# Side-chain choices in a minibinder for an ATP-binding cassette protein

The target is an ATP-binding cassette domain-containing protein from Pseudomonadota.

Target sequence: GLDFKHQPALTPAQRRARVDQAIDEVGLSHARQLRPAQLSGGMAQRAALARCLARRPSVLLLDEPFGALDEVTRGEMQALLRKVVADFDTAAVLITHDIDEALVLADRIVLLGGAPGRILGVWRVDLPQPRADLLPGMGALRLEILTRLRG

Starting minibinder, 70 residues: MKKLKLEDLLSDDSNKISNLKFKDLPKGDMYAFLFSSPDGDYKKQKEKLKKQIIKYFKKQGIPGDIEVLE

Structure prediction before any mutation:
């Protein structure tokens, strides 16, 4: 039998295909000729995501990835993130201070507070994806999490 | 309507981030660490959290790399 633990090294053509797939997945095929300085904030963030995905990580750690974006662009990037996490079959960990972002995106929410940081609660979000359209009705859910923070 | 289901927390002795056991993080799933500290040292605490998360996944022996998007 063969060992299951090792992936062979990629050829140059295979690496280019991964990059091309990642660029296509984040919707930047039309922007391939642009330099990074020519990209808008949303396109710059899409490019950064494509770079991470092209490396096919076991875990994608997202450190407040959309905090500088306007509300409309942030919504688009959040929808894109859910799509690419599913399409690349990667595990993802989001760090955020935005309750609504956590509710829209996460399967599980770990609430942290205090100094040093402590776990105040862990919830499973039992709502179907995509769920951004459900956000206006999430006030009670938001309150449940905030109540734990205050206690 | 039970759209959030509170899971069992770690024991009282185990509420530190380093003691978090990720119950199922299957491919295609997302955890969110919602950091709402009221103190003014948020950036320092966040960097400490990131290091602890990375340490946790490396300790679990997960094959492949962890990529960070900031």
């Amino acid at each position: 039998g063969l060992d299951f633990k090792h992936q062979p090294a990629l050829t140059p053509a295979q690496r280019r295909a991964r990059v091309d797939q990642a660029i296509d997945e984040v919707g930047l095929s039309h922007a391939r000729q642009l330099r990074p300085a020519q990209l808008s904030g949303g396109m710059a963030q899409r490019a950064a995501l494509a770079r991470c995905l092209a490396r096919r990580p076991s875990v994608l750690l997202l450190d407040e990835p959309f905090g500088a974006l306007d509300e409309v662009t942030r919504g688009e990037m959040q929808a894109l993130l859910r799509k690419v996490v599913a399409d690349f079959d990667t595990a993802a960990v989001l760090i955020t201070h935005d309750i609504d972002e956590a509710l829209v995106l996460a399967d599980r929410i770990v609430l942290l507070g205090g100094a040093p940081g402590r776990i105040l609660g862990v919830w499973r979000v039992d709502l179907p994806q995509p769920r951004a359209d459900l956000l206006p009705g999430m006030g009670a859910l938001r309150l449940e999490i905030l109540t734990r923070l205050r206690g | 309507m039970k759209k959030l289901k509170l899971e069992d927390l770690l024991s009282d002795d185990s509420n530190k981030i380093s003691n978090l056991k990720f119950k199922d993080l299957p491919k295609g799933d997302m955890y969110a660490f919602l950091f709402s500290s009221p103190d003014g040292d948020y950036k320092k605490q966040k960097e400490k959290l990131k290091k602890q998360i990375i340490k946790y996944f490396k300790k679990q022996g997960i094959p492949g790399d962890i990529e960070v998007l900031e």

The site centres on the target's β-strands. The binder's first strand, residues 30–36, hydrogen-bonds to target Ala92–Thr96 on one side and Asp107–Leu112 on the other. Its second strand pairs with target Val59–Asp63, and its helix lies against the acidic target residues Asp63 and Glu64.

All structures and effects described here are computed predictions of the interface, not measurements. Replacements are made in the running best, initially the starting design, and residues belong to the binder unless marked as the target's.

## Variant 1

Leu4Ile, Met30Leu and Tyr31Met together are predicted to have no real effect on binding. Leu30 fills methionine's hydrophobic site among target Leu81, Leu94 and Leu105, and Met31 keeps tyrosine's contacts. Ile4 gives up leucine's packing at no evident net cost.

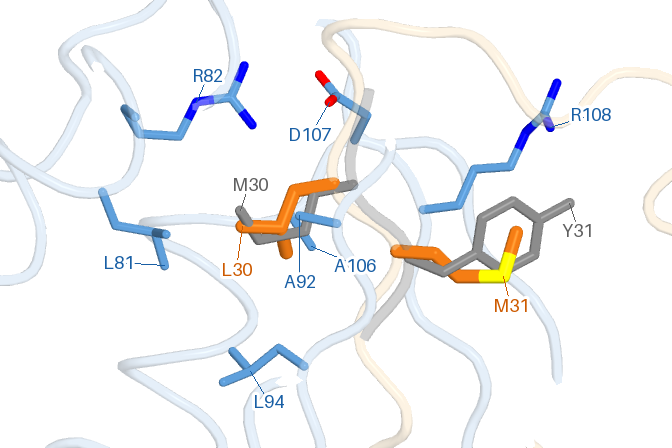
Met30Leu and Tyr31Met near target Leu81, Leu94 and Arg108, with old side chains gray, new ones orange and target residues blue. Dashes in these pictures mark polar contacts in a single prediction; only those that persist from model to model count as bonds in the text.

## Variant 2

The Glu7Leu, Leu34Tyr, Pro63Leu variant is modelled to engage the target about as strongly as the running best. Tyr34 trades target Thr96 and Ile109 for Leu146, suggesting room for a ring. Leu7 forfeits a salt bridge to target Arg108.

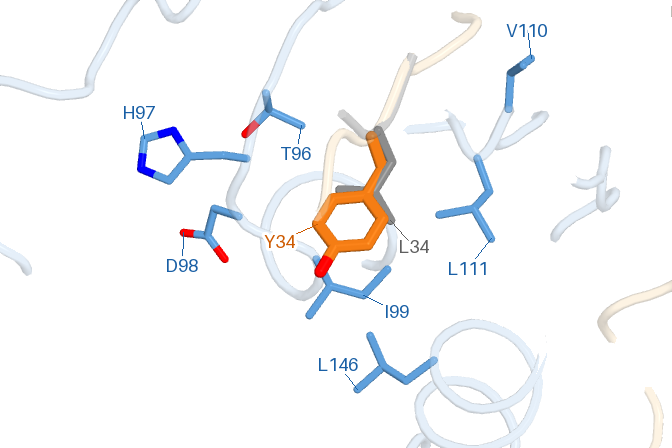
Leu34Tyr among target Ile99, Leu111 and Leu146.

## Variant 3

Carrying Ala32Glu, Lys50Arg and Glu67Val, the binder is expected to attach far less firmly. Glu32 brings a charge against hydrophobic target Leu94 and close to target Glu101, while Val67 loses the salt bridge to target Arg55. Either could be costly. Arg50 preserves lysine's contacts.

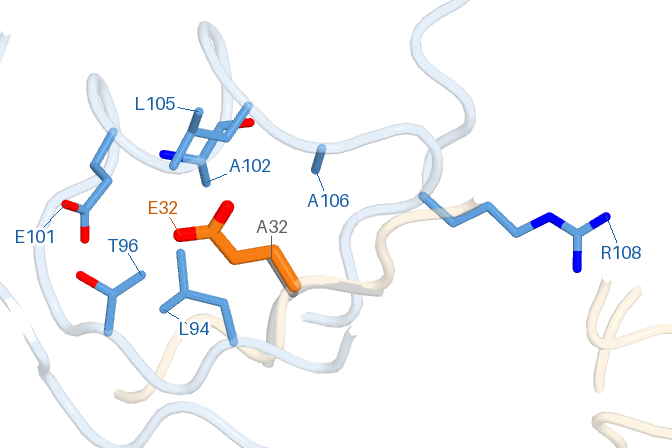
Ala32Glu near target Leu94, Glu101 and Ala102.

## Variant 4

In the prediction, the Leu20Tyr, Ala32Ser, Ile66Ala variant seems to bind less strongly than the running best. Tyr20 leaves target Ile119, and Ala66 only grazes target Val59. Ser32 keeps alanine's contacts, though its hydroxyl may suit those nonpolar neighbours poorly.

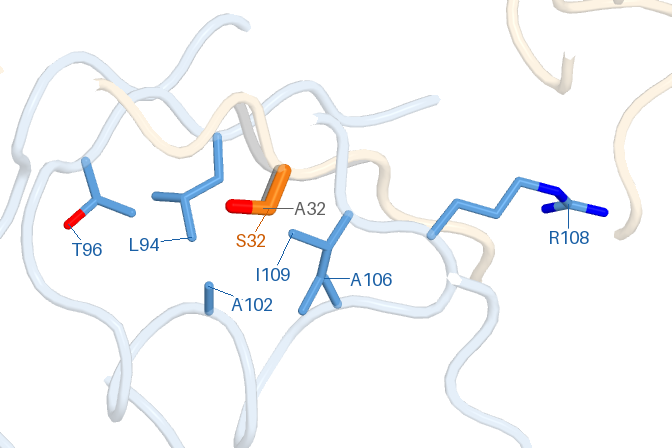
Ala32Ser beside target Leu94 and Ala102.

## Variant 5

Computed affinity following Leu4Ile, Lys5Asp and Met30Leu turns out essentially unchanged. Leu30 again stands in for methionine. Asp5 loses a salt bridge to target Asp126 and a backbone hydrogen bond to target Arg124, so this loop may contribute little.

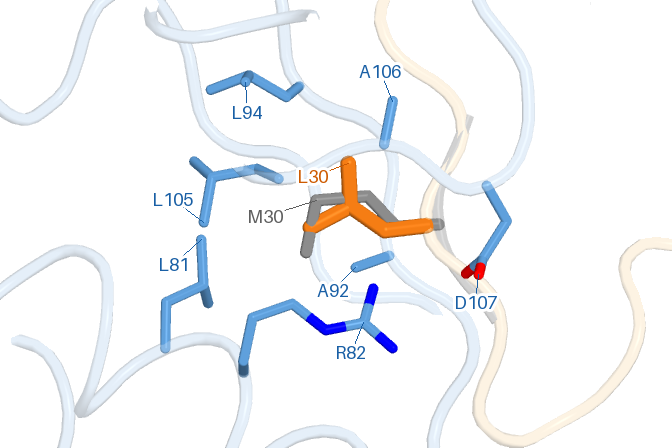
Met30Leu among target Leu81, Leu94 and Leu105.

## Variant 6

Lys27Arg, Gly28Phe and Ala32Gly weaken predicted binding. Without a methyl group, Gly32 no longer rests against target Leu94 and Ala102. Arg27 leaves target Asp89 and Phe28 loses the backbone bond to target Thr90, so the cause may be shared.

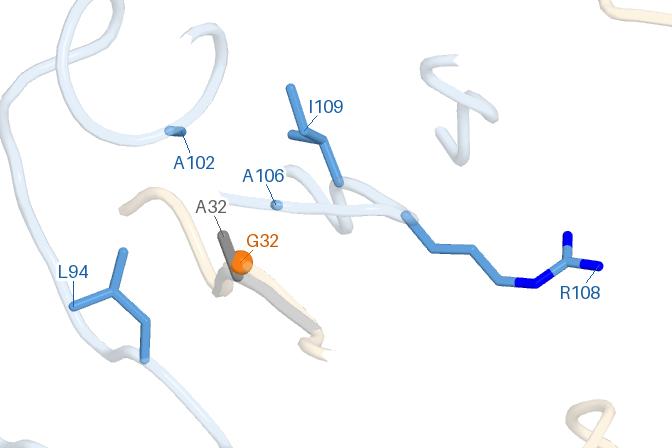
Ala32Gly beside target Leu94 and Ala102.

## Variant 7

The Phe33Gln, Phe35Trp, Leu69Met variant is predicted to engage the target less strongly than the running best. Polar Gln33 loses the ring's packing against target Val93, Val110 and Leu112. The binder shifts, and positions 33 and 35 change backbone partners, which suggests disturbed strand pairing.

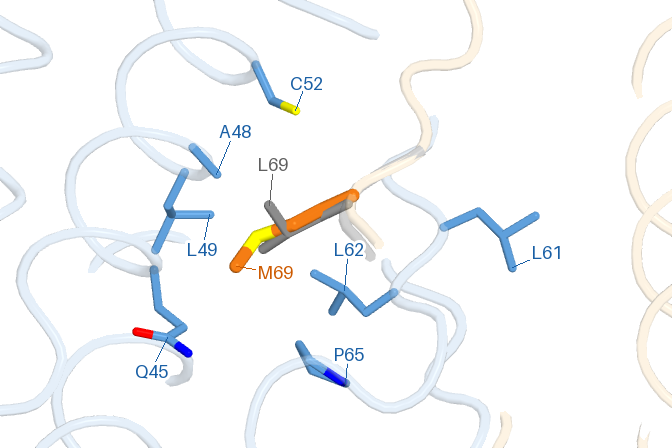
Leu69Met near target Gln45, Leu49 and Leu62.

## Variant 8

Carrying Met30His, Phe33His and Asp39Ile, the binder is expected to attach far less firmly. His30 loses target Ala92, Leu94 and Ala106, along with a backbone bond, and His33 loses target Leu112. Polar rings probably fit these hydrophobic sites badly. Position 39 has no lasting contact either way.

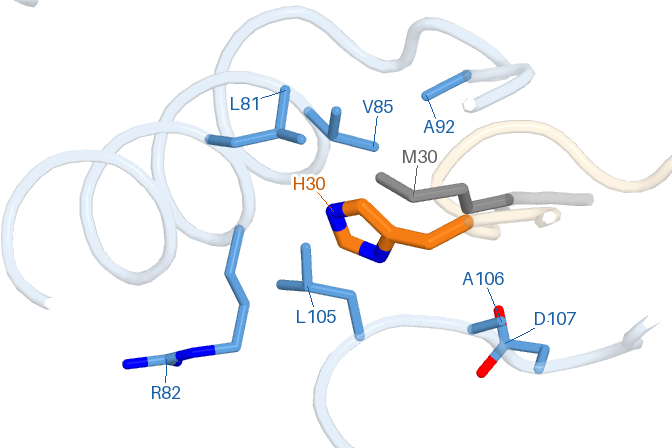
Met30His among target Leu81, Val85 and Leu105.

## Variant 9

The Leu4Ala, Glu7Ile, Ala32Leu variant appears, as modelled, to bind less strongly than the running best. Leu32 adds contacts with target Thr96 and Ala106, but Met30 loses target Ala106 and Leu34 loses target Ile109. Extra bulk at 32 may crowd its neighbours, although Ala4 also sheds packing.

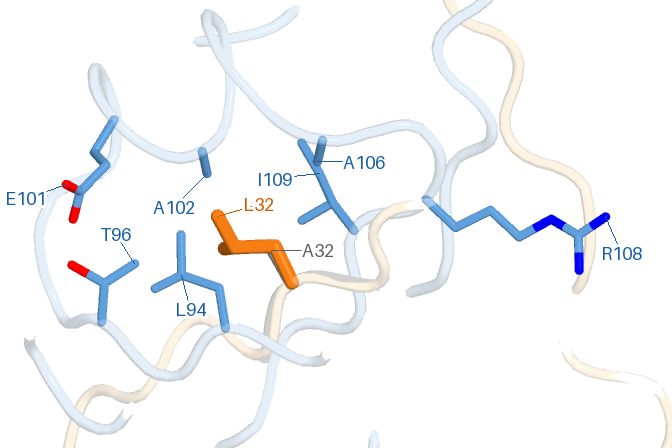
Ala32Leu among target Leu94, Thr96 and Ala106.

## Variant 10

Predicted affinity following Lys27Tyr, Leu34Val and Leu69Ser turns out lower. Val34 retains packing only with target Leu111, and Ser69 abandons the patch around target Ala48, Leu49 and Cys52. Both keep their backbone bonds, which points to lost hydrophobic burial.

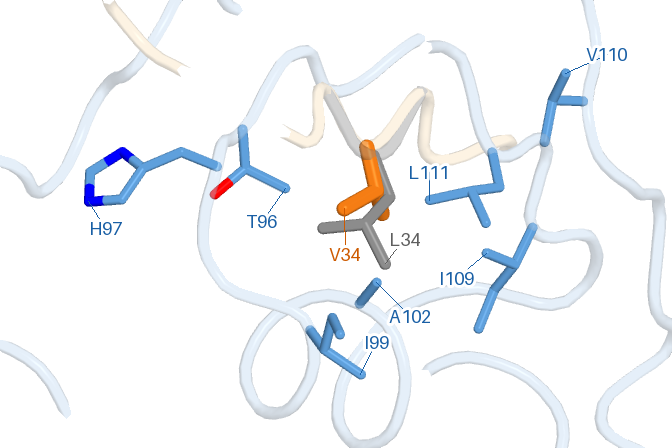
Leu34Val near target Ile99, Ile109 and Leu111.

## Variant 11

Asp29Glu, Phe33Leu and Leu69Met have little effect on computed binding. Leu33 still covers target Val93 and Val110, Met69 still reaches target Ala48 and Leu49, and Glu29 adds a salt bridge to target Arg108. Methionine's tolerance here suggests that variant 7 suffers mainly at 33 or 35.

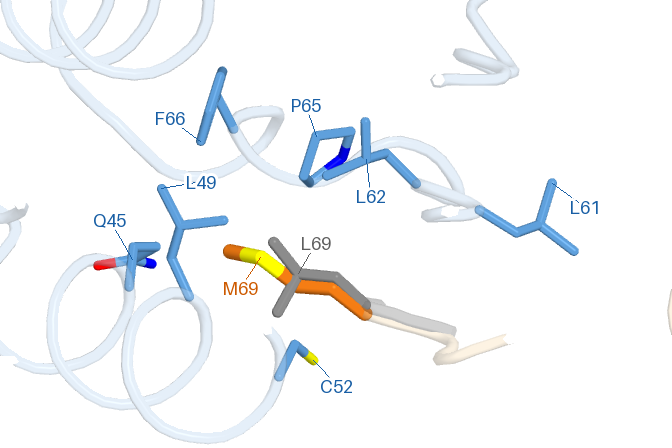
Leu69Met near target Gln45, Leu49 and Cys52.

## Variant 12

The Lys27Leu, Glu47Lys, Glu70Leu variant is modelled to engage the target less strongly than the running best. Leu27 still touches target Asp89, and removing the glutamates near target Asp63 should ease repulsion. These contacts do not explain the decline.

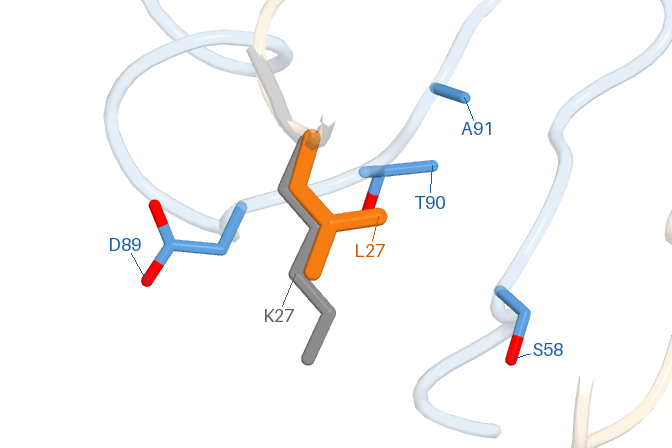
Lys27Leu beside target Asp89 and Thr90.

## Variant 13

Carrying Lys5Glu, Met30Leu and Asp65Pro, the binder is expected to attach with about equal firmness. Glu5 swaps a salt bridge to target Asp126 for one to target Arg124, plausibly an even trade. Pro65 adds contact with target Pro57 without evident benefit.

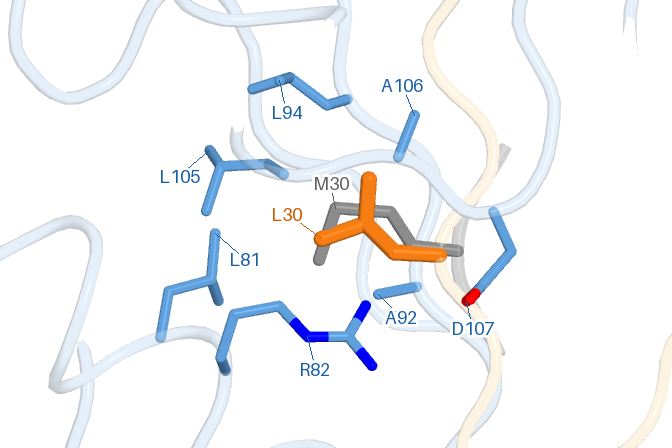
Met30Leu among target Leu81, Ala92 and Leu105.

## Variant 14

The prediction suggests that the Lys16Met, Pro63Trp, Glu70Leu variant binds less strongly than the running best. Met16 gains packing on target Pro116 and Arg118, but Trp63 loses the hydrogen bond to target Ser58, and Ile66 leaves target Val59. The bulky ring may unsettle the approach to the second strand.

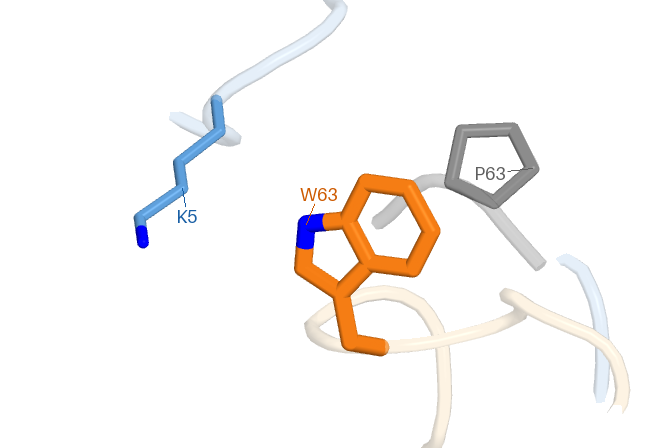
Pro63Trp near target Lys5, with the old binder superimposed on the new pose.

## Variant 15

Computed affinity following Met30Leu, Lys46Arg and Ile62Leu turns out higher, and this variant becomes the running best. Arg46 keeps the salt bridges to target Asp63 and Glu64, perhaps spanning them better with its broad guanidinium group. Leu62 settles against target Ser58, which isoleucine only brushes. Since Leu30 accompanies no gain earlier, the other two are likelier contributors, though neither is isolated.

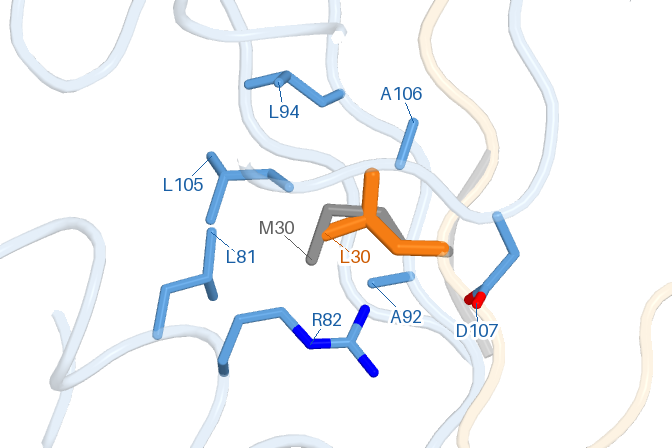
Met30Leu among target Leu81, Leu94 and Ala106.

## Variant 16

Leu30Ser, Phe33Pro and Leu34Ile greatly weaken predicted binding. Ser30 vacates most of leucine's hydrophobic site. Proline has no amide hydrogen, and Pro33 loses the backbone bond to target Leu94. Ile34 keeps much of its packing, so it is the less likely cause.

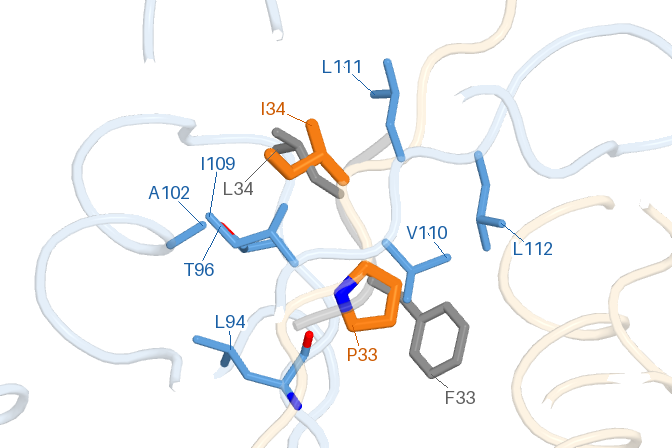
Leu34Ile and Phe33Pro near target Leu94, Thr96 and Leu111.

## Variant 17

The Lys3Asp, Lys27Gln, Leu34Tyr variant is predicted to engage the target about as strongly as the running best. Tyr34 again exchanges target Thr96 and Ile109 for helix contacts, here target Ile145 and Leu146. Removing Lys3 from beside target Arg148 brings no evident gain.

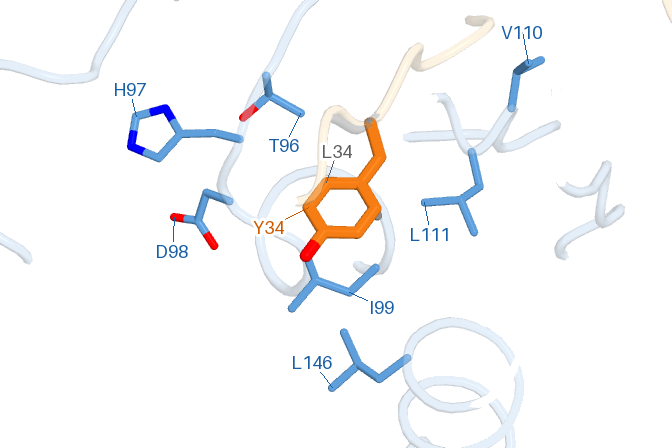
Leu34Tyr among target His97, Ile99 and Leu146.

## Variant 18

Carrying Pro26Lys, Phe35Ile and Ser36Ile, the binder is expected to attach more firmly, and all three replacements join the running best. Ile36 keeps serine's contact with target Leu149 and adds target Leu111, plausibly burying more nonpolar surface. Ile35 holds target Ile95 but releases target Leu112, while Lys26 remains peripheral. Both isoleucines are β-branched, which suits a strand, but their contributions cannot be separated.

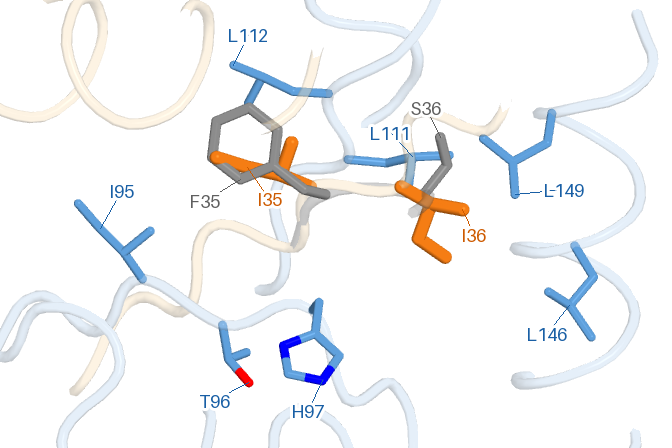
Ser36Ile and Phe35Ile near target Ile95, Leu111 and Leu149.

## Variant 19

As modelled, the Lys26Tyr, Leu34Gln, Glu67Lys variant seems to bind less strongly than the running best. Gln34 gains hydrogen bonds to the target backbone but loses packing, including on target Ile109. Lys67 turns the salt bridge with target Arg55 into a likely repulsion.

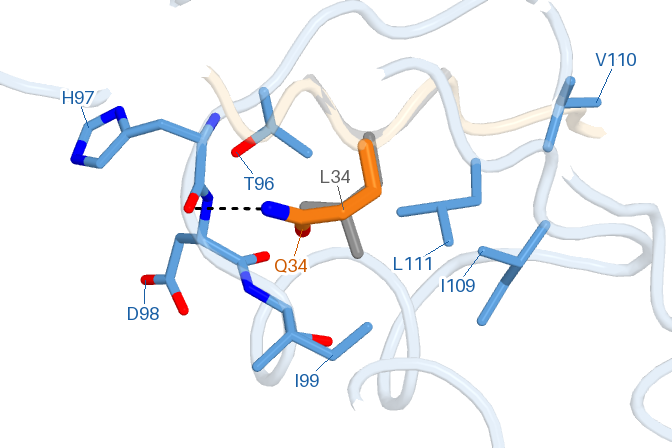
Leu34Gln among target His97, Ile99 and Leu111.

## What this target wants

The best design carries Met30Leu, Lys46Arg and Ile62Leu from variant 15, plus Pro26Lys, Phe35Ile and Ser36Ile from variant 18. Its predicted binding is far better than the starting design's, and its interface is modelled with confidence.

Final sequence: MKKLKLEDLLSDDSNKISNLKFKDLKKGDLYAFLIISPDGDYKKQREKLKKQIIKYFKKQGLPGDIEVLE

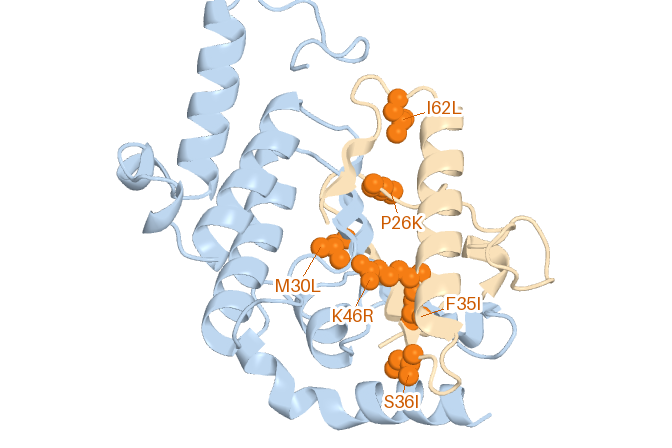
The final complex, with the target pale blue, the binder pale orange and side chains that differ from the start as orange spheres.

The predictions favor a hydrophobic first strand, paired along both edges. That means leucine or methionine at 30, alanine at 32, phenylalanine or leucine at 33, leucine or tyrosine at 34, and isoleucines at 35 and 36. Position 32 looks especially selective, since every variant that changes it fares worse.

Elsewhere, they favor leucine or methionine at 69, glutamate at 67 facing target Arg55, and positive side chains at 46 and 50 facing target Asp63. They disfavor polar residues at 30, 32, 33 and 69, valine or glutamine at 34, and proline within the first strand. Because the replacements come in groups, each of these preferences is an inference.